# Design review: a nanobody against a Pseudonocardiaceae cysteine hydrolase

Target cysteine hydrolase: MRTSQSALVVMDYQEAIAAGCPSTPAALKKTVDAITRARAAQVPVILCRVVLRAGGVGVGAGNAMLSAVARSGAFAPGAPTAEFCAGIGTDEAIVVDKRRISAFAGSDLDGVLRSLEVDTVVLAGLYTSGVVLSTLREAADKDLGAVILSDACADPDPDLHDTLMATVFPTQAVVQDVDSWAVALDGSR

Starting nanobody: QVQLQESGGGLVQPGGSLRLSCAASGSTVRFSFMGWYRQVPGKERELVATISVSGRTFFADSARGRFTISRGNAKNTVYLQMNNLKPEDTAVYYCWSFKLGYGVYDTWGQGTQVTVSS

Predicted starting complex, target first:
Amino acid sequence: MRTSQSALVVMDYQEAIAAGCPSTPAALKKTVDAITRARAAQVPVILCRVVLRAGGVGVGAGNAMLSAVARSGAFAPGAPTAEFCAGIGTDEAIVVDKRRISAFAGSDLDGVLRSLEVDTVVLAGLYTSGVVLSTLREAADKDLGAVILSDACADPDPDLHDTLMATVFPTQAVVQDVDSWAVALDGSR
Amino acid sequence: QVQLQESGGGLVQPGGSLRLSCAASGSTVRFSFMGWYRQVPGKERELVATISVSGRTFFADSARGRFTISRGNAKNTVYLQMNNLKPEDTAVYYCWSFKLGYGVYDTWGQGTQVTVSS
């Protein structure tokens, strides 16, 4: 039996996205803890962020939400609104630029996971109903195992967050908090 | 929705200082990414300074070292302290707030005139 390989995938912990979500400060603390625990257990850490091409190249008018995001300039290369939140350490991190809601769509995340022989993704991110939901659905469609770190995700709507965690995510993932997940890491070493 | 009101503009001599204030109202103001832009007639608005929800600050090169930006969370107010003002700083200064929720929400104030007369 081959030992499963996981990676911690931290998604969209960026200044502009955090500004839209009051629960981010608590989720950020848990996410930083998860990164620390993953590194101590030699679990790869992948940081995904939205960075759109200059001038919004690659976003069609039919996508109302992303075209509005592109016109705002908030996720142009170098924009301060697109910077990682303070406390997200990028040193020694694998960084994946994404251009869609899902961390997989139009990014090299799939190739990165394959090169690391990852069969299970551990997801943290902003927003729960955005990148976390979309990435989980795509991971499941790729036959990846999934863990959702419930206290390392946040959403502008806390009721929607709770509903997804209780009802939707458990159909395709193990849902647990960072501390429980980290204890399991220590025991598996 | 966020509403922004600037104050503190005026006439000042070169080398002087001004402190601009932006009073923000609305349920999301504590968590907005906020900043200041300025506009000289006939030119595009340009970034002056921004402050993130985490308190990180970013400055245009023309402002770095002379201006500071801070956020008074209890008052929902953002301040731009402008020191060593030069005639080139003459512009209308706009407070700006940006939020990404389930859509893009940005808000501009009406502007306050800063005039640095030589």

The site is a largely nonpolar surface flanked by acidic residues. At the start, the binder's CDR1 and CDR2 meet target E15, A19, P80 and T81, with binder R56 forming a salt bridge to E15. CDR3 covers target A16, I17 and several residues from A68 to F75, then reaches Y127 and the D155–D157 loop.

All structures and outcomes here are computed, and none has been tested experimentally. Numbering is sequential along each chain and follows no antibody scheme. Each trial edits the baseline, meaning the best binder so far.

## CDR3 at the nonpolar patch and the D155–D157 loop

Trial 1 makes S32F+Y102W, which is predicted to be detrimental to binding. Binder S32 only grazes target A19, whereas Y102 rests against target P156 and D157 and hydrogen-bonds to D155 and the D157 backbone. The variant cannot be placed reliably. Tryptophan lacks tyrosine's hydroxyl, a plausible cost, though either edit could be responsible.

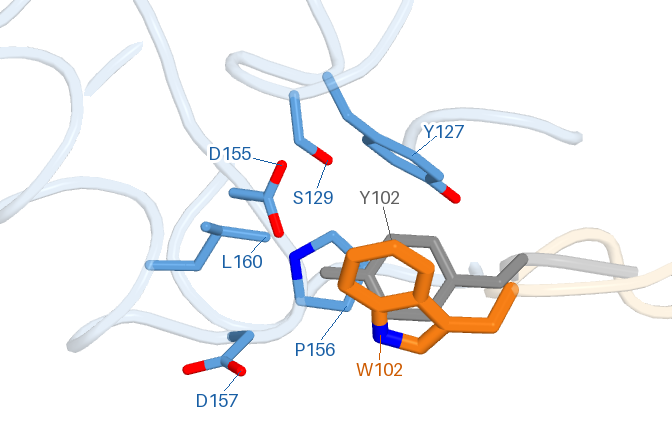
Y102W near target D155, P156 and D157, with the old side chain gray, the new one orange and target residues blue. The close-ups each come from a single predicted structure, whose polar contacts are dashed; only those that persist from model to model count as bonds in the text.

With F31Y+L100N in trial 2, predicted binding suffers. Binder F31 has no stable contact, while L100 lies against target I17 and F75 and bonds through its backbone to Y127. No dependable pose emerges, but a polar amide seems a poor match for those hydrophobic neighbours.

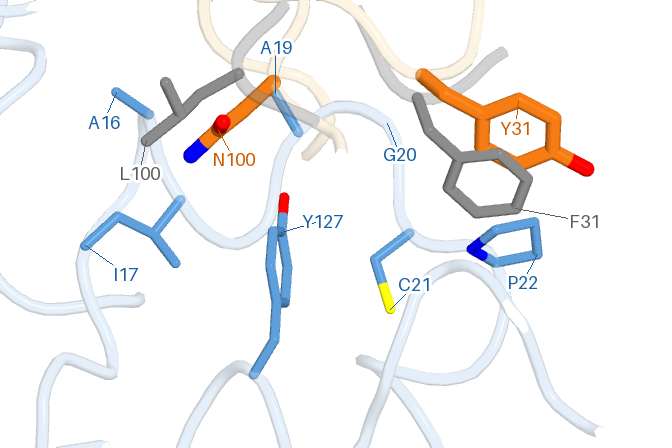
L100N and F31Y, with target residues including I17, A19 and Y127.

In trial 3, G101V is expected to make the binder superior to the baseline. Glycine merely brushes target Y127, while valine packs against target G20 and P156, probably filling space between them. Binder Y102 also gains contact with target Y127, although L100 loses target I17. The edit is carried forward.

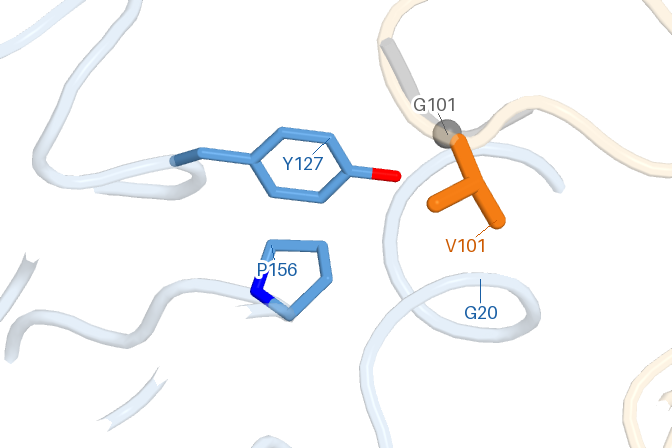
G101V among target G20, Y127 and P156.

For trial 4's S52D+Y102N variant, modelled binding deteriorates. Binder S52 sits at the edge of target E15, and Y102 engages target Y127 and the D155–D157 loop. The new pose is uncertain. Aspartate may repel E15, and asparagine may be too short to replace the tyrosine's hydrogen bonds.

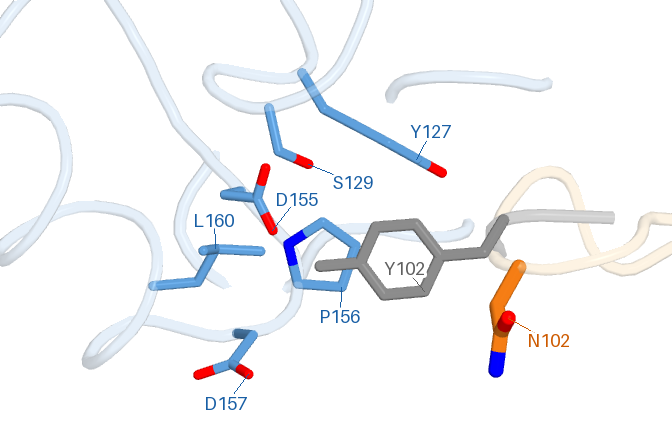
Y102N laid onto the earlier pose, near target Y127, D155 and D157.

The binder bearing F98W+L100G, in trial 5, is predicted to stick far worse than the baseline. Binder F98 nestles among target A16, S72, A74 and T81, and L100 meets target F75 and Y127. The variant finds no convincing placement. Tryptophan could crowd its site, while glycine removes a hydrophobic side chain and may loosen the loop.

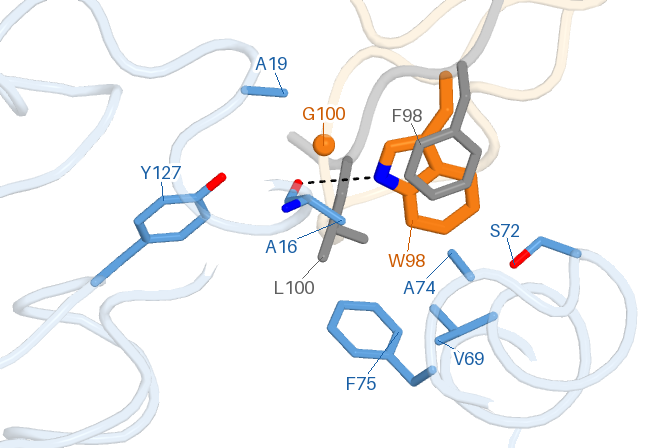
F98W and L100G, with target A16, S72, A74, F75 and Y127.

Trial 6 examines F58V+L100F, and computed binding is enhanced. Binder position 58 keeps its contact with target P80. At 100, phenylalanine trades target F75 for packing against I17 and Y127 and retains the backbone hydrogen bond. Binder R56 adds a salt bridge to target E83. An aromatic ring plausibly suits Y127, but neither edit is isolated. Both join the baseline.

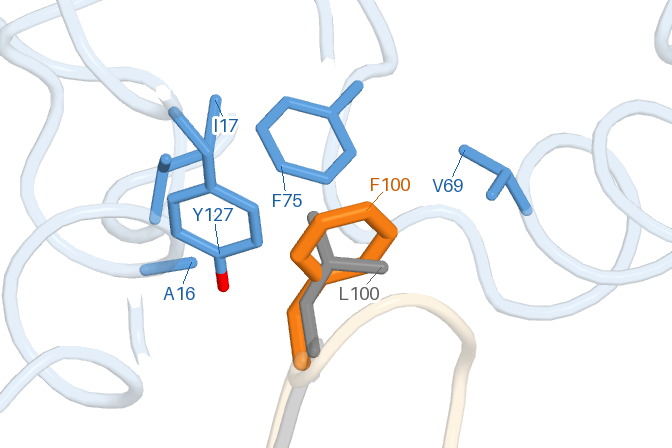
L100F beside target I17, F75 and Y127.

Trial 7's F33W+F100L+V101P+G103L is predicted to be strongly detrimental. In the baseline, binder F33 contacts target E15, A16 and T81, binder F100 and V101 cover target I17, Y127, G20 and P156, and binder G103 skims target M65. With no reliable new pose, the cause is open: added bulk and proline's backbone constraint are both candidates.

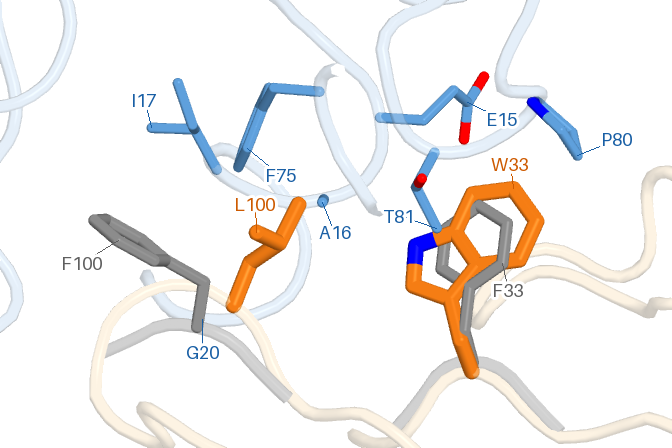
F33W and F100L laid onto the earlier pose, with target E15, I17, F75 and T81.

With V101G alone in trial 8, predicted binding suffers. Packing against target G20 and P156 gives way to a glancing contact with Y127, and the pose shifts. Binder W96 and F100 gain target S72 and F75 respectively, while binder F98 and Y102 lose T81 and Y127. This agrees with trial 3, and valine stays.

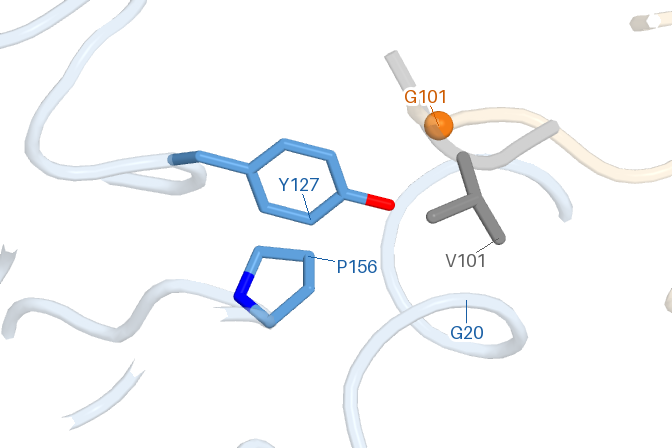
V101G among target G20, Y127 and P156.

## CDR2 beside E15, P80 and T81

In trial 9, S54N is expected to leave the binder inferior to the baseline. Serine's faint contact with target E15 disappears, and binder F100 picks up target F75. These small changes do not explain the loss.

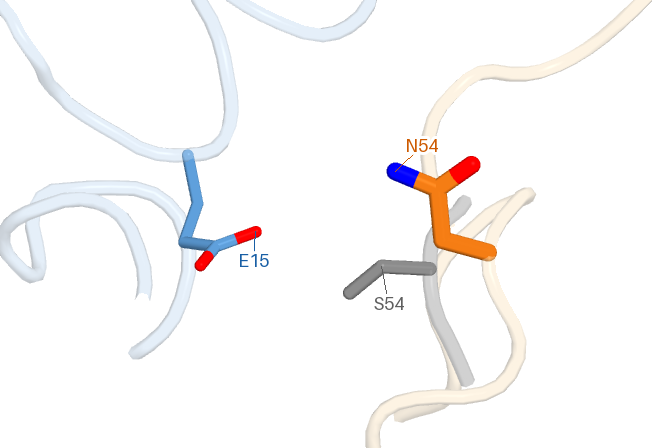
S54N near target E15.

For trial 10's T50A+V58L+V101G+D106A variant, modelled binding improves. Binder L58 reaches target E15 and T81 as well as P80, and A106 packs against target S72, which aspartate hardly reached. Binder position 50 moves its light contact from target P80 to T81, and position 101 again gives up G20 and P156.

The pose shifts and draws in the framework: binder Y37 hydrogen-bonds to the target G73 backbone, and L47 meets target T81. Binder V53, R56 and F98 lose their contacts with target A19, E83 and T81 respectively. Since V101G alone was unfavorable, the other edits presumably offset or remove its cost. All four are carried forward.

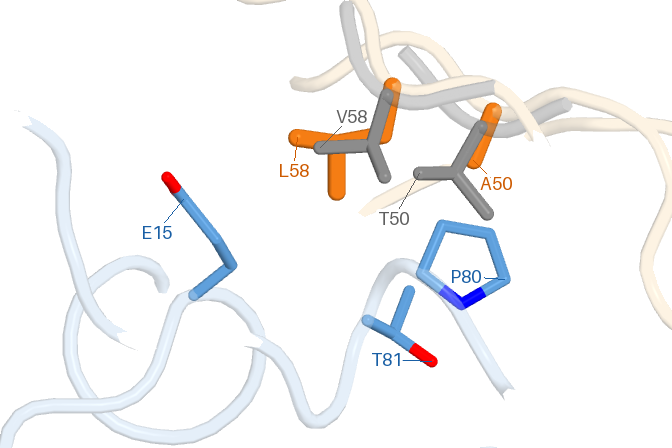
V58L and T50A near target E15, P80 and T81, with the old binder laid onto the new pose.

## The S72–A74 segment and the interface rim

The binder bearing W96L, in trial 11, is predicted to stick far worse than the baseline. Tryptophan hydrogen-bonds to the target S72 backbone and lies against A74, whereas leucine scarcely reaches S72. The pose moves, binder F33 slides from target E15 and A19 to S72 and A74, and binder Y37 loses its bond to G73. The indole's size and NH donor probably help set the orientation.

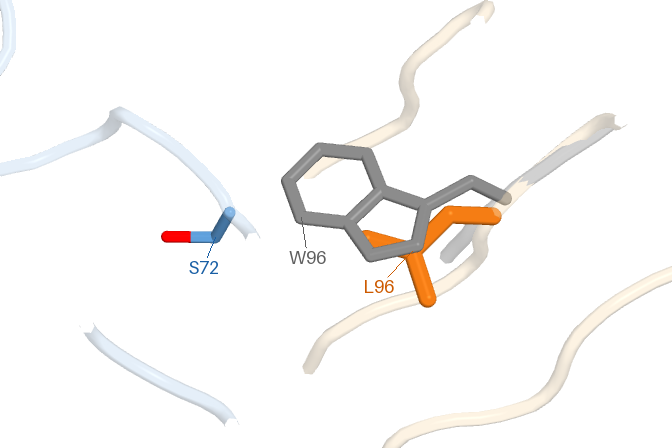
W96L beside target S72, with the old binder laid onto the new pose.

Trial 12 examines S32D, and computed binding is enhanced. Both serine and aspartate pack against target A19, so the contacts offer no explanation. D32 enters the baseline.

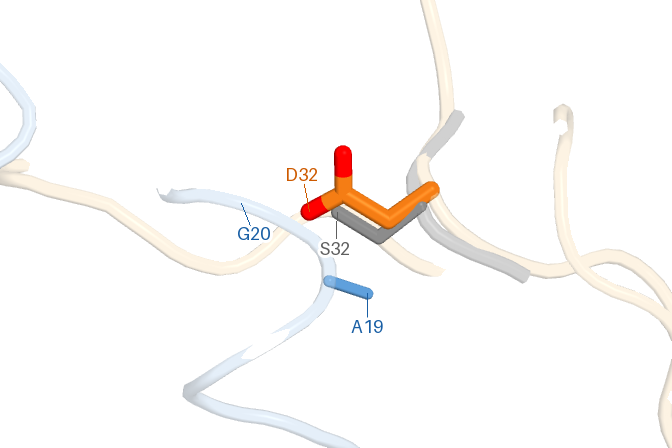
S32D beside target A19 and G20.

In trial 13, F98T is predicted to be strongly detrimental. The ring covers target A16, S72 and A74, while threonine holds no lasting contact. Binder F100 leaves target I17 and F75 for A16 and A74, and binder W96 loses A74. The small side chain appears to leave a gap that F100 fills at the expense of its own site.

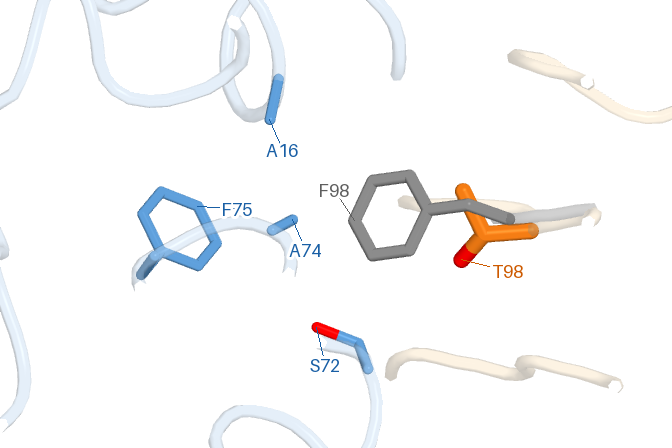
F98T among target A16, S72, A74 and F75.

With S54E+G103R in trial 14, predicted binding improves. Neither position contacts the target consistently, before or after. Longer-range electrostatics or a stiffer CDR3 might contribute, but that is conjecture. Both edits are kept.

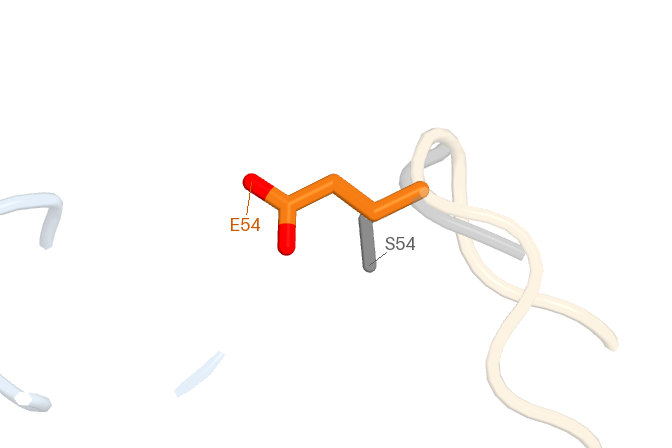
S54E, with no target residue close enough to be drawn.

In trial 15, A106Q is expected to make the binder far inferior to the baseline. Glutamine still touches target S72, but binder W96 loses its hydrogen bond to the S72 backbone, and binder Y37 leaves target G73 to bond there instead. A larger polar side chain seems to disturb this network, consistent with alanine replacing aspartate in trial 10.

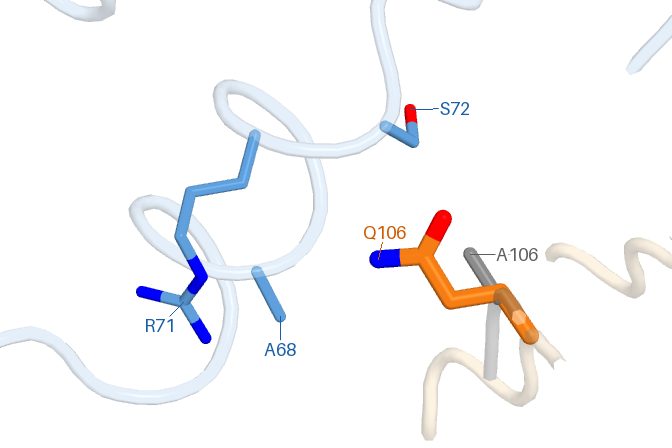
A106Q near target A68, R71 and S72.

## The whole interface

The best design comes from trial 14 and is predicted to bind far better than the start, with a confidently modelled interface. It carries S32D+T50A+S54E+F58L+L100F+G103R+D106A.

Final nanobody: QVQLQESGGGLVQPGGSLRLSCAASGSTVRFDFMGWYRQVPGKERELVAAISVEGRTLFADSARGRFTISRGNAKNTVYLQMNNLKPEDTAVYYCWSFKFGYRVYATWGQGTQVTVSS

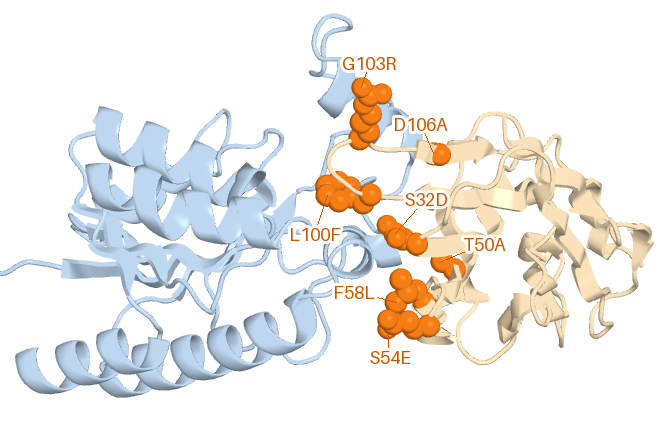
The final complex, with the target pale blue, the binder pale orange and side chains that differ from the start as orange spheres.

The predictions favor an aromatic CDR3 with a small residue beside it. Single edits give the clearest support to binder W96 and F98 against target S72 and A74, and to compact A106 against S72. Combined edits suggest a large hydrophobe such as F100 for target I17, F75 and Y127, and Y102 for hydrogen bonding to the D155–D157 loop.

Around this core, the favored design places binder F33 and the positive R56 at target E15, leucines 47 and 58 over target P80 and T81, and Y37 at the target G73 backbone. Aspartate is preferred to serine at binder position 32, for unclear reasons. Valine at 101 helps in the earlier pose and is untested in the final one.

The predictions argue against shrinking binder positions 96 or 98, putting a long polar side chain at 106, or using asparagine at 54. Less certainly, they also disfavor a tiny or polar residue at 100 and replacing the tyrosine at 102.